The starting design was a 74-residue minibinder that laid two helices against a Roadblock/LAMTOR2 domain-containing protein from Candidatus Lokiarchaeota.

Target sequence: MEQIKPYFQVSTEINAINLKIQRILDKYMLGVFIARKGGDILYSKQFQSENTININLMSNFISALSMFGEENIGDIKRIFVEGLNITMNIVSKHDLILTILFRPDMTTDFLDEEIHKGLDMFYEEFSAQIENCRTNQAIYQKFDDKMAILIHSYLVRINAL

Starting binder sequence: SEEEELESGLKSLFFLKKMIESFLKMVEKKLEETEDEEKAEKIRRVIAKLRQMLRNIDEEEEEVKEEIEEAEEQ

Co-folded model of the target and the binder:
């Protein structure tokens, strides 16, 4: 039997979700980052490992997004990155910034709604740790269950599975 | 191998550089559209930070390329 090495480390009862979303993650998504304003990354997953972004450098970039975004992020949803053929989707809520990197041909219907839901779920689970400025990413890694479920739910909603 | 790690680091720097360049273009366009001087000054500070990040990446790229060259000579 071949072992599949999924991107998310999920509980056994939802492991089938990892398998269902694997092909879409391999093809269309490069990464998901949830950070505090100021740039401290609390949770991240990167896909297509050949293009892994250094977390410290990404943190600095998110810090710059935060500086720009408080008065302007309502206008900034998506940035196309020339030369890489990717889109950055940036959303802020609860003093958190979520950044998703994906291929421009991925369907984005209802995506902003799902991102807001994801940020609500993350804050609801970790509000105490976030408000106490806990930045150790190991604290937040158990969000893998909910992130996998959220991605699966979204893909079902848009008929991508 | 050491060379594979250095090449991976170089790819990460290139990837981030392109992301910063794309964001910088958008921020510069926003500055052109901004008439409120207080807001414009805040945008200029973002531009300055992004440009410094690009300079730092260029320096790091050069250092990594030198390390790759040294590793290839051994």
């Amino acid at each position: 039997m071949e072992q599949i090495k999924p991107y998310f480390q999920v509980s056994t009862e939802i492991n089938a979700i990892n398998l269902k979303i694997q092909r879409i993650l391999d093809k269309y998504m490069l990464g998901v980052f949830i950070a505090r304003k100021g740039g401290d990354i609390l949770y991240s997953k990167q896909f297509q490992s050949e293009n892994t972004i250094n977390i410290n450098l990404m943190s600095n970039f998110i810090s710059a997004l935060s500086m720009f975004g408080e008065e302007n992020i309502g206008d900034i949803k998506r940035i196309f990155v020339e030369g890489l053929n990717i889109t950055m989707n940036i959303v802020s809520k609860h003093d958190l910034i979520l950044t998703i990197l994906f291929r421009p041909d991925m369907t984005t219907d209802f995506l902003d709604e799902e991102i807001h839901k994801g940020l609500d779920m993350f804050y609801e689970e970790f509000s105490a740790q976030i408000e106490n400025c806990r930045t150790n990413q190991a604290i937040y890694q158990k969000f893998d269950d909910k992130m996998a479920i959220l991605i699966h739910s979204y893909l079902v909603r848009i008929n991508a599975l | 191998s050491e060379e594979e790690e250095l090449e991976s680091g170089l790819k990460s720097l290139f990837f981030l550089k392109k992301m910063i360049e794309s964001f910088l273009k958008m921020v510069e366009k926003k500055l052109e559209e901004t008439e409120d001087e207080e807001k414009a000054e805040k945008i200029r500070r973002v531009i300055a930070k992004l440009r410094q990040m690009l300079r730092n990446i260029d320096e790091e790229e050069e250092e990594v390329k030198e390390e790759i060259e040294e590793a290839e000579e051994q």

All structures and effects on binding described here came from computation, not experiment.

The binder's first helix set Phe15, Leu16, Met19, Phe23 and Met26 into a largely hydrophobic surface running from target Leu84 past Phe61 to Phe68 and Ile76. Its second helix rested Val46, Lys49, Leu50 and Met53 along the target helix spanning Asn60 to Phe68. Each candidate carried binder mutations and was compared with the parent, the best design up to that point.

Ser12Met with Lys49Ile rendered the binder much less sticky toward the target in the prediction. Met12 packed against target Asn51, Thr52 and Ile53 but gave up the serine's hydrogen bonds to the backbone of Thr52 and Asn54. The shorter, branched Ile49 kept target Met67 but lost Ser63 and Ala64. Either change could have been responsible.

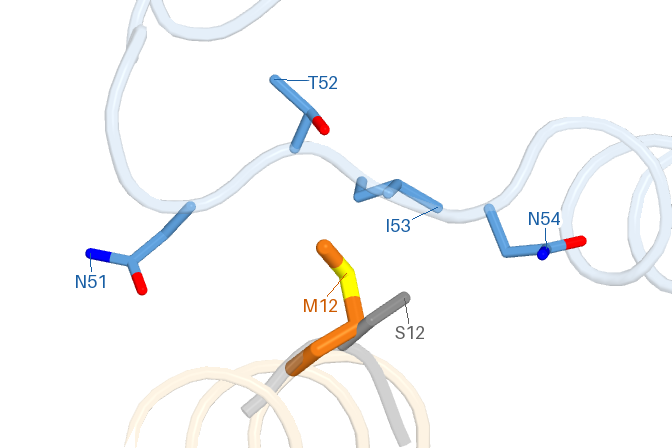
Ser12Met beside target Asn51 to Asn54, with the old side chain gray, the new one orange and target residues blue. Throughout, dashed lines are the polar contacts of just the one model drawn; the text counts only contacts that most of the models share.

Leu16Trp, Phe23Met and Met53Thr together seemed to hurt predicted binding badly. Trp16 reached more of the target, but Met23 lost target Phe68 and Ile79, and Thr53 made no steady contact where methionine had met Asn60 and Phe61. The hydrogen bonds from binder Ser12 also disappeared. The smaller side chains probably left the hydrophobic surface underfilled.

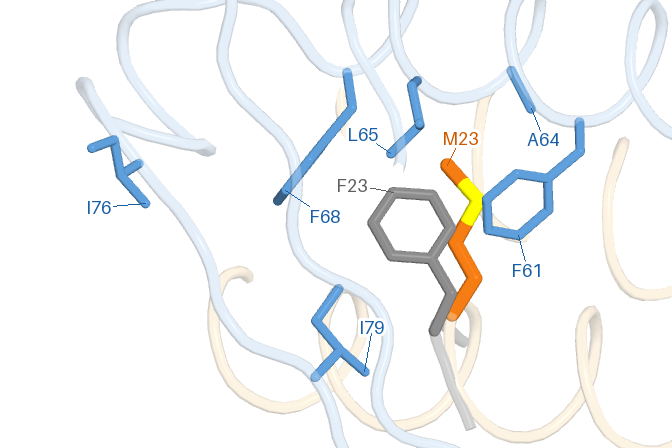
Phe23Met with target Phe61, Ala64, Leu65, Phe68, Ile76 and Ile79.

Were the binder to take on Ser8Ala, the expected result would be essentially no change in binding. Neither residue held a steady contact with the target, and the starting design remained the parent.

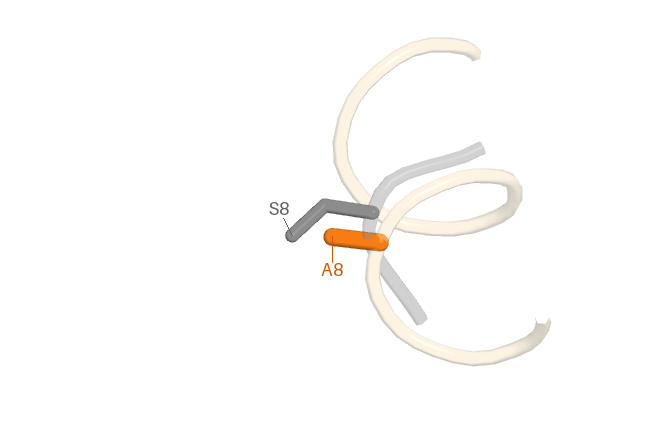
Ser8Ala, with no target residue close enough to be drawn.

For Lys18Asn, Ser22Trp and Arg45Tyr, computed binding worsened sharply. Asn18 lost the lysine's packing on target Leu84, Trp22 traded Val81 for Ile76 and Ile79, and Tyr45 settled against Met67. Binder Leu16, Met19 and Phe23 each lost some packing, suggesting that the bulky tryptophan crowded the core.

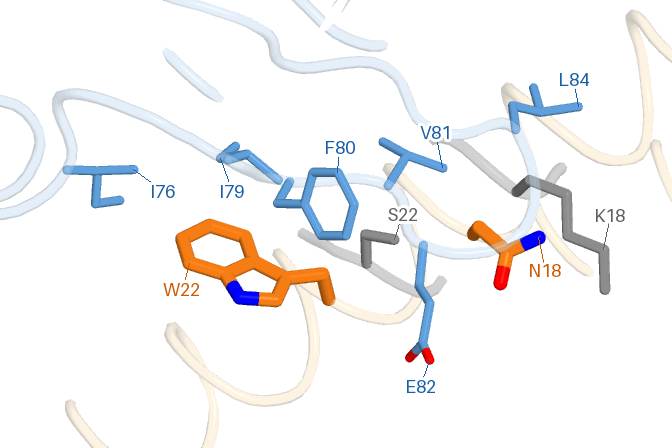
Ser22Trp and Lys18Asn near target Ile76, Ile79, Val81 and Leu84.

Met26Ile made the modelled binder stickier, and this candidate became the parent. Both residues packed on target Ile76 and Ile79, so the contacts did not explain the gain. The less flexible isoleucine may have fitted this aliphatic patch at a lower entropic cost.

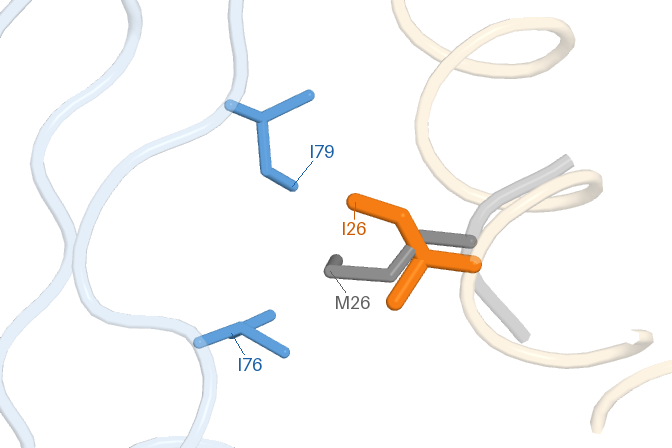
Met26Ile against target Ile76 and Ile79.

Ile20Phe with Phe23Asn appeared to damage predicted binding severely, and the binder could no longer be placed reliably. In the parent, Ile20 had touched target Phe61, while Phe23 had filled the hydrophobic hollow between Phe61, Phe68 and Ile79. A polar amide would be costly to bury there, although the larger Phe20 may also have interfered.

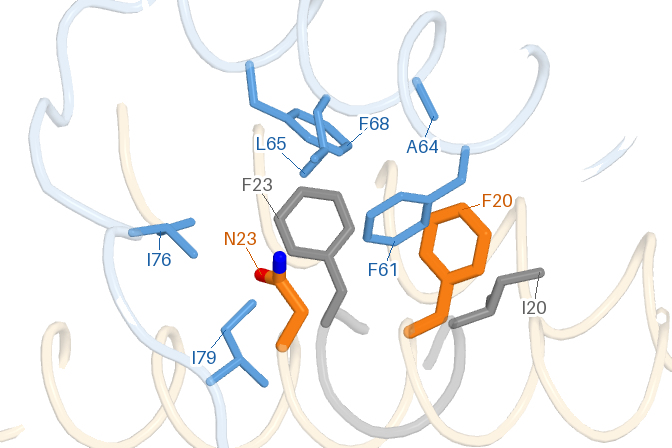
Phe23Asn and Ile20Phe with target Phe61, Ala64, Leu65, Phe68, Ile76 and Ile79.

Adopting Ser22Thr was predicted to leave binding about the same. Threonine kept target Val81 and added Ile79, but binder Met19 lost Val81 and Phe23 lost Ile79. The extra methyl group apparently only redistributed the packing.

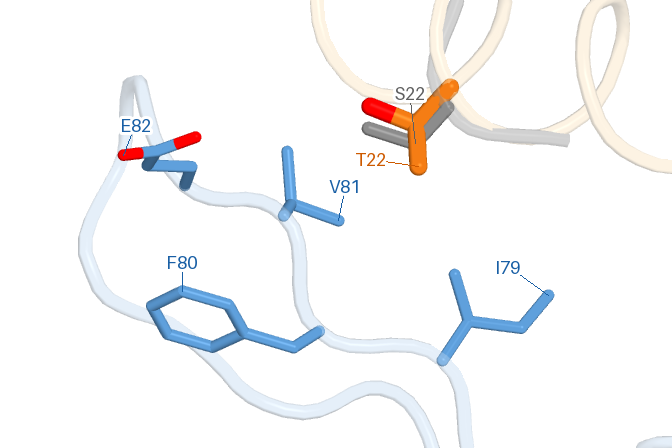
Ser22Thr beside target Ile79 to Glu82.

The computed verdict on Leu50Ile was much weaker binding. Leucine had packed on target Ala64, which isoleucine only grazed, although binder Met53 picked up that contact. Branching nearer the backbone probably shortened the reach toward this small residue and may have disturbed the helix.

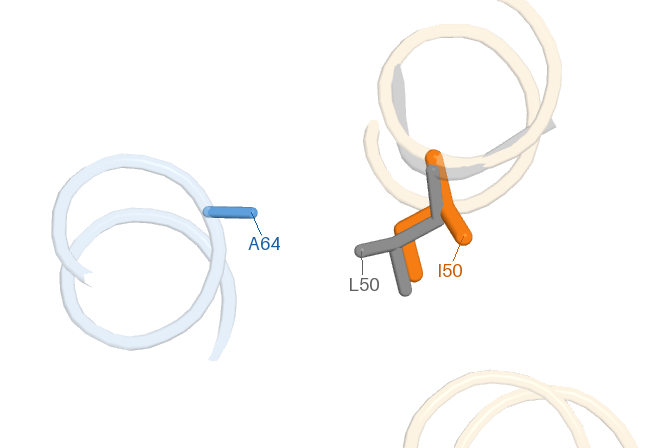
Leu50Ile opposite target Ala64.

Gly9Glu left the binder no more or less sticky in the model. Glutamate formed a hydrogen bond to target Asn54 where glycine had made no steady contact. At the rim, competition from water may have cancelled its value.

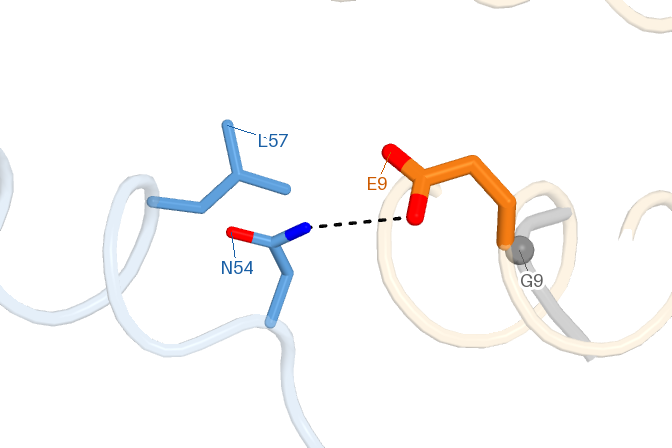
Gly9Glu near target Asn54 and Leu57.

Phe15Trp with Lys49Met seemed to hurt modelled binding. The larger ring kept target Leu30, Asn51, Leu84 and Ile86 but lost Ile53, and binder Met19 slipped off Val81. Met49 retained the lysine's packing partners without its charge. A poor tryptophan fit and the loss of that charge were both plausible causes.

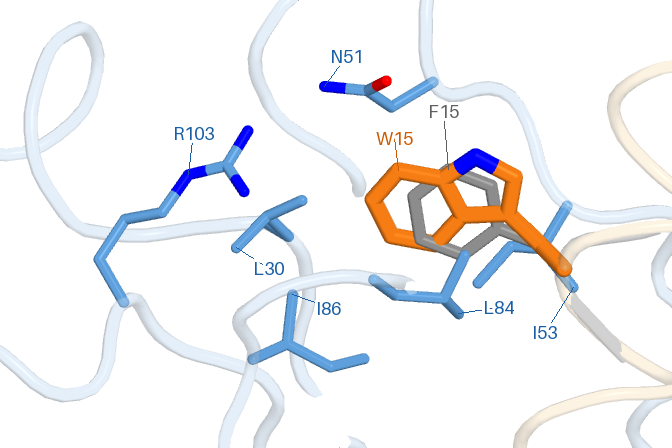
Phe15Trp among target Leu30, Asn51, Ile53, Leu84, Ile86 and Arg103.

Introducing Ser8Ala, now alongside Ile26, was expected to bring no real change in binding. Serine only brushed target Glu50 in this parent, so alanine had little to lose.

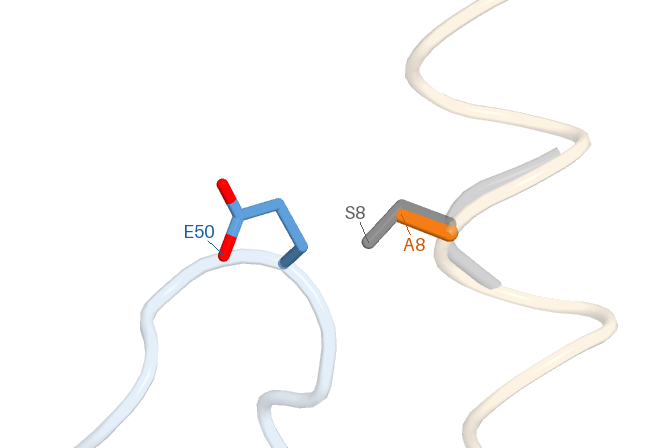
Ser8Ala near target Glu50.

With Lys11Arg and Ile20Thr, predicted binding improved, and both were carried forward. Arg11 donated a hydrogen bond to the backbone of target Glu50, which lysine had hardly reached. Thr20 largely withdrew from target Phe61, while binder Leu16 gained Ile53 and Phe15 lost Ile86. The new bond was a possible cause, but neither mutation was tested alone.

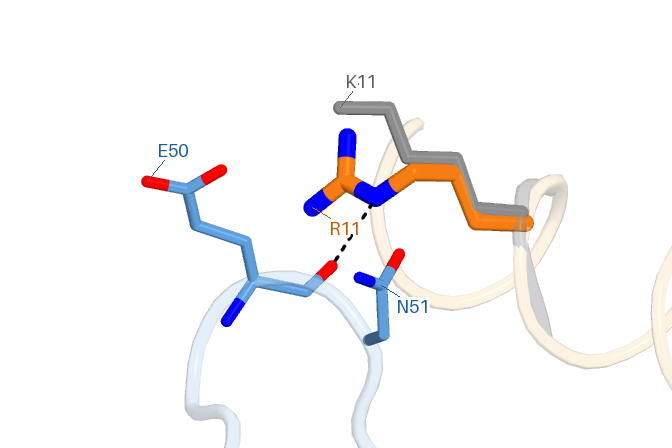
Lys11Arg beside target Glu50 and Asn51.

Arg11Ala, Phe15Tyr and Arg45Lys left the binder's computed stickiness roughly unchanged. Ala11 gave up the bond to target Glu50, Tyr15 lost Ile53, and position 45 still only skimmed Met67. Unless the other mutations compensated, the arginine's hydrogen bond was dispensable, which cast doubt on its role in the preceding gain.

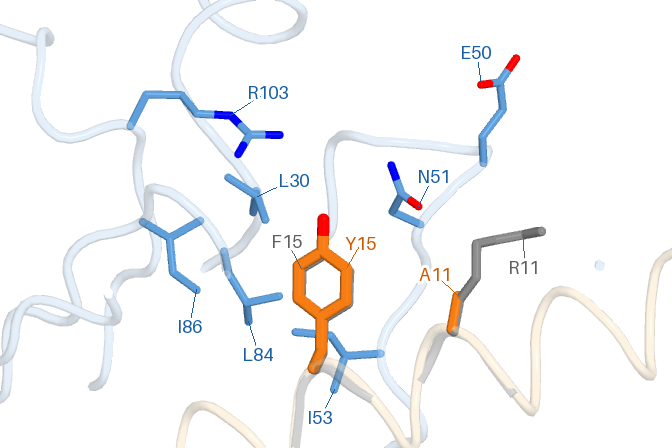
Phe15Tyr and Arg11Ala with target Leu30, Glu50, Asn51, Ile53 and Leu84.

Met53Leu appeared to weaken predicted binding. Leucine kept target Asn60 and Phe61 and added Leu57, while binder Leu13 lost Leu57 and Ser22 lost Val81. New contacts also formed elsewhere, including a salt bridge from binder Lys42 to target Glu71, so the contacts gave no clear reason for the decline.

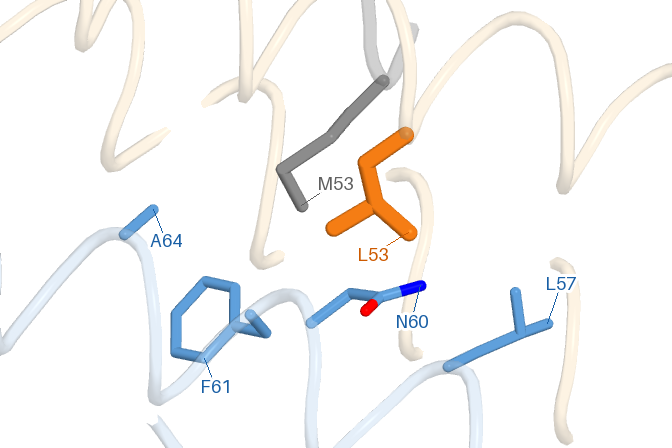
Met53Leu with target Leu57, Asn60, Phe61 and Ala64.

Taking on Phe14Gly, Phe15Ile and Ser22Thr was predicted to make little difference to binding. Gly14 abandoned target Leu84, Ile15 kept Asn51, Ile53 and Leu84 but lost Leu30, and Thr22 made only glancing contacts. Neither aromatic ring seemed essential at this end of the interface.

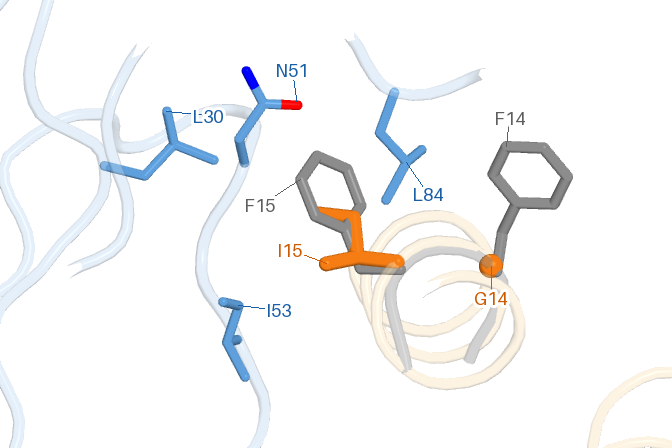
Phe15Ile and Phe14Gly with target Leu30, Asn51, Ile53 and Leu84.

For Leu13Lys, Lys18Ala and Val27Gly, modelled binding worsened greatly. Lys13 and Gly27 all but lost target Leu57 and Phe68, respectively, whereas Ala18 still packed on Leu84. Binder Leu50 also came away from target Ala64. Lost hydrophobic cover and a helix-destabilizing glycine were likely contributors.

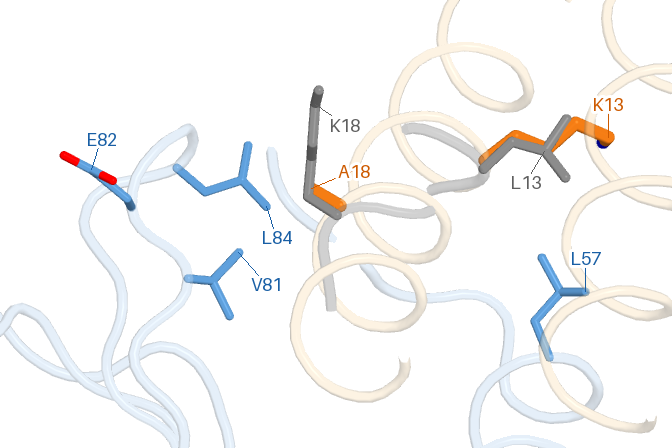
Lys18Ala and Leu13Lys with target Leu57, Val81, Glu82 and Leu84.

Ser12Gly, Phe15Ile and Met53Leu rendered the binder stickier in the prediction, and all were kept. Gly12 surrendered the bond to target Asn54, but binder Ser8 now hydrogen-bonded to the backbone of target Ser49 and Glu50. Ile15 exchanged target Ile53 for Ile86, and Leu53 again added Leu57. Smaller residues at 12 and 15 may have let the target loop approach the helix. Because Met53Leu alone had been unfavorable, it either depended on these partners or was outweighed by them.

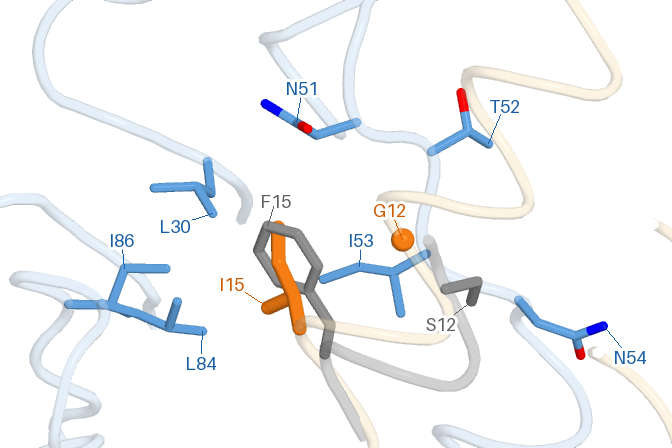
Phe15Ile and Ser12Gly with target Leu30, Asn51 to Asn54, Leu84 and Ile86.

That candidate was the best overall, combining Lys11Arg, Ser12Gly, Phe15Ile, Ile20Thr, Met26Ile and Met53Leu. Its interface was modelled with confidence, and its predicted binding was far better than that of the starting design.

Final binder sequence: SEEEELESGLRGLFILKKMTESFLKIVEKKLEETEDEEKAEKIRRVIAKLRQLLRNIDEEEEEVKEEIEEAEEQ

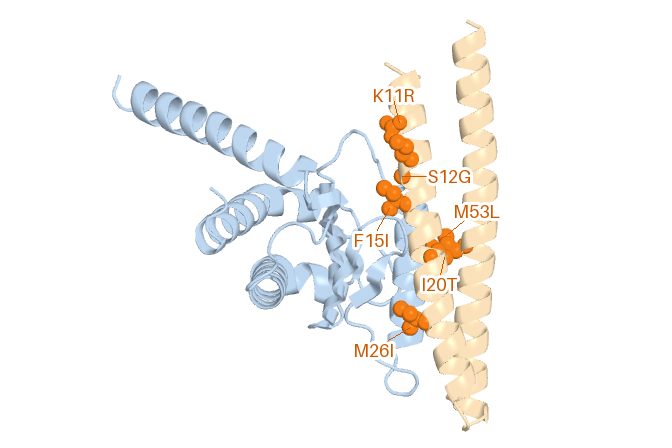
The final complex, with the target pale blue, the binder pale orange and side chains that differ from the start as orange spheres.

The predictions favored a continuous hydrophobic face centered on binder Phe23, with Leu16 and Met19 covering target Met58 and Phe61, Ile26 on Ile76 and Ile79, and Val27 on Phe68. On the binder's second helix they favored leucine at 50 against target Ala64 and the long Lys49 across Ser63 to Met67. Position 53 suited methionine or, in the final combination, leucine. Position 15 accepted an aromatic or a branched aliphatic side chain, and position 22 a small one. At the target loop from Ser49 to Asn54, the best model used small residues at binder positions 8 and 12, with Ser8 bonding to the backbone despite having been dispensable earlier.

The clearest change to avoid was isoleucine at 50. Smaller or polar residues at 23, glycine at 27, and bulky residues at 12 or 22 were also disfavored, though only in combination with other mutations. An added contact at the rim was not in itself enough to improve predicted binding.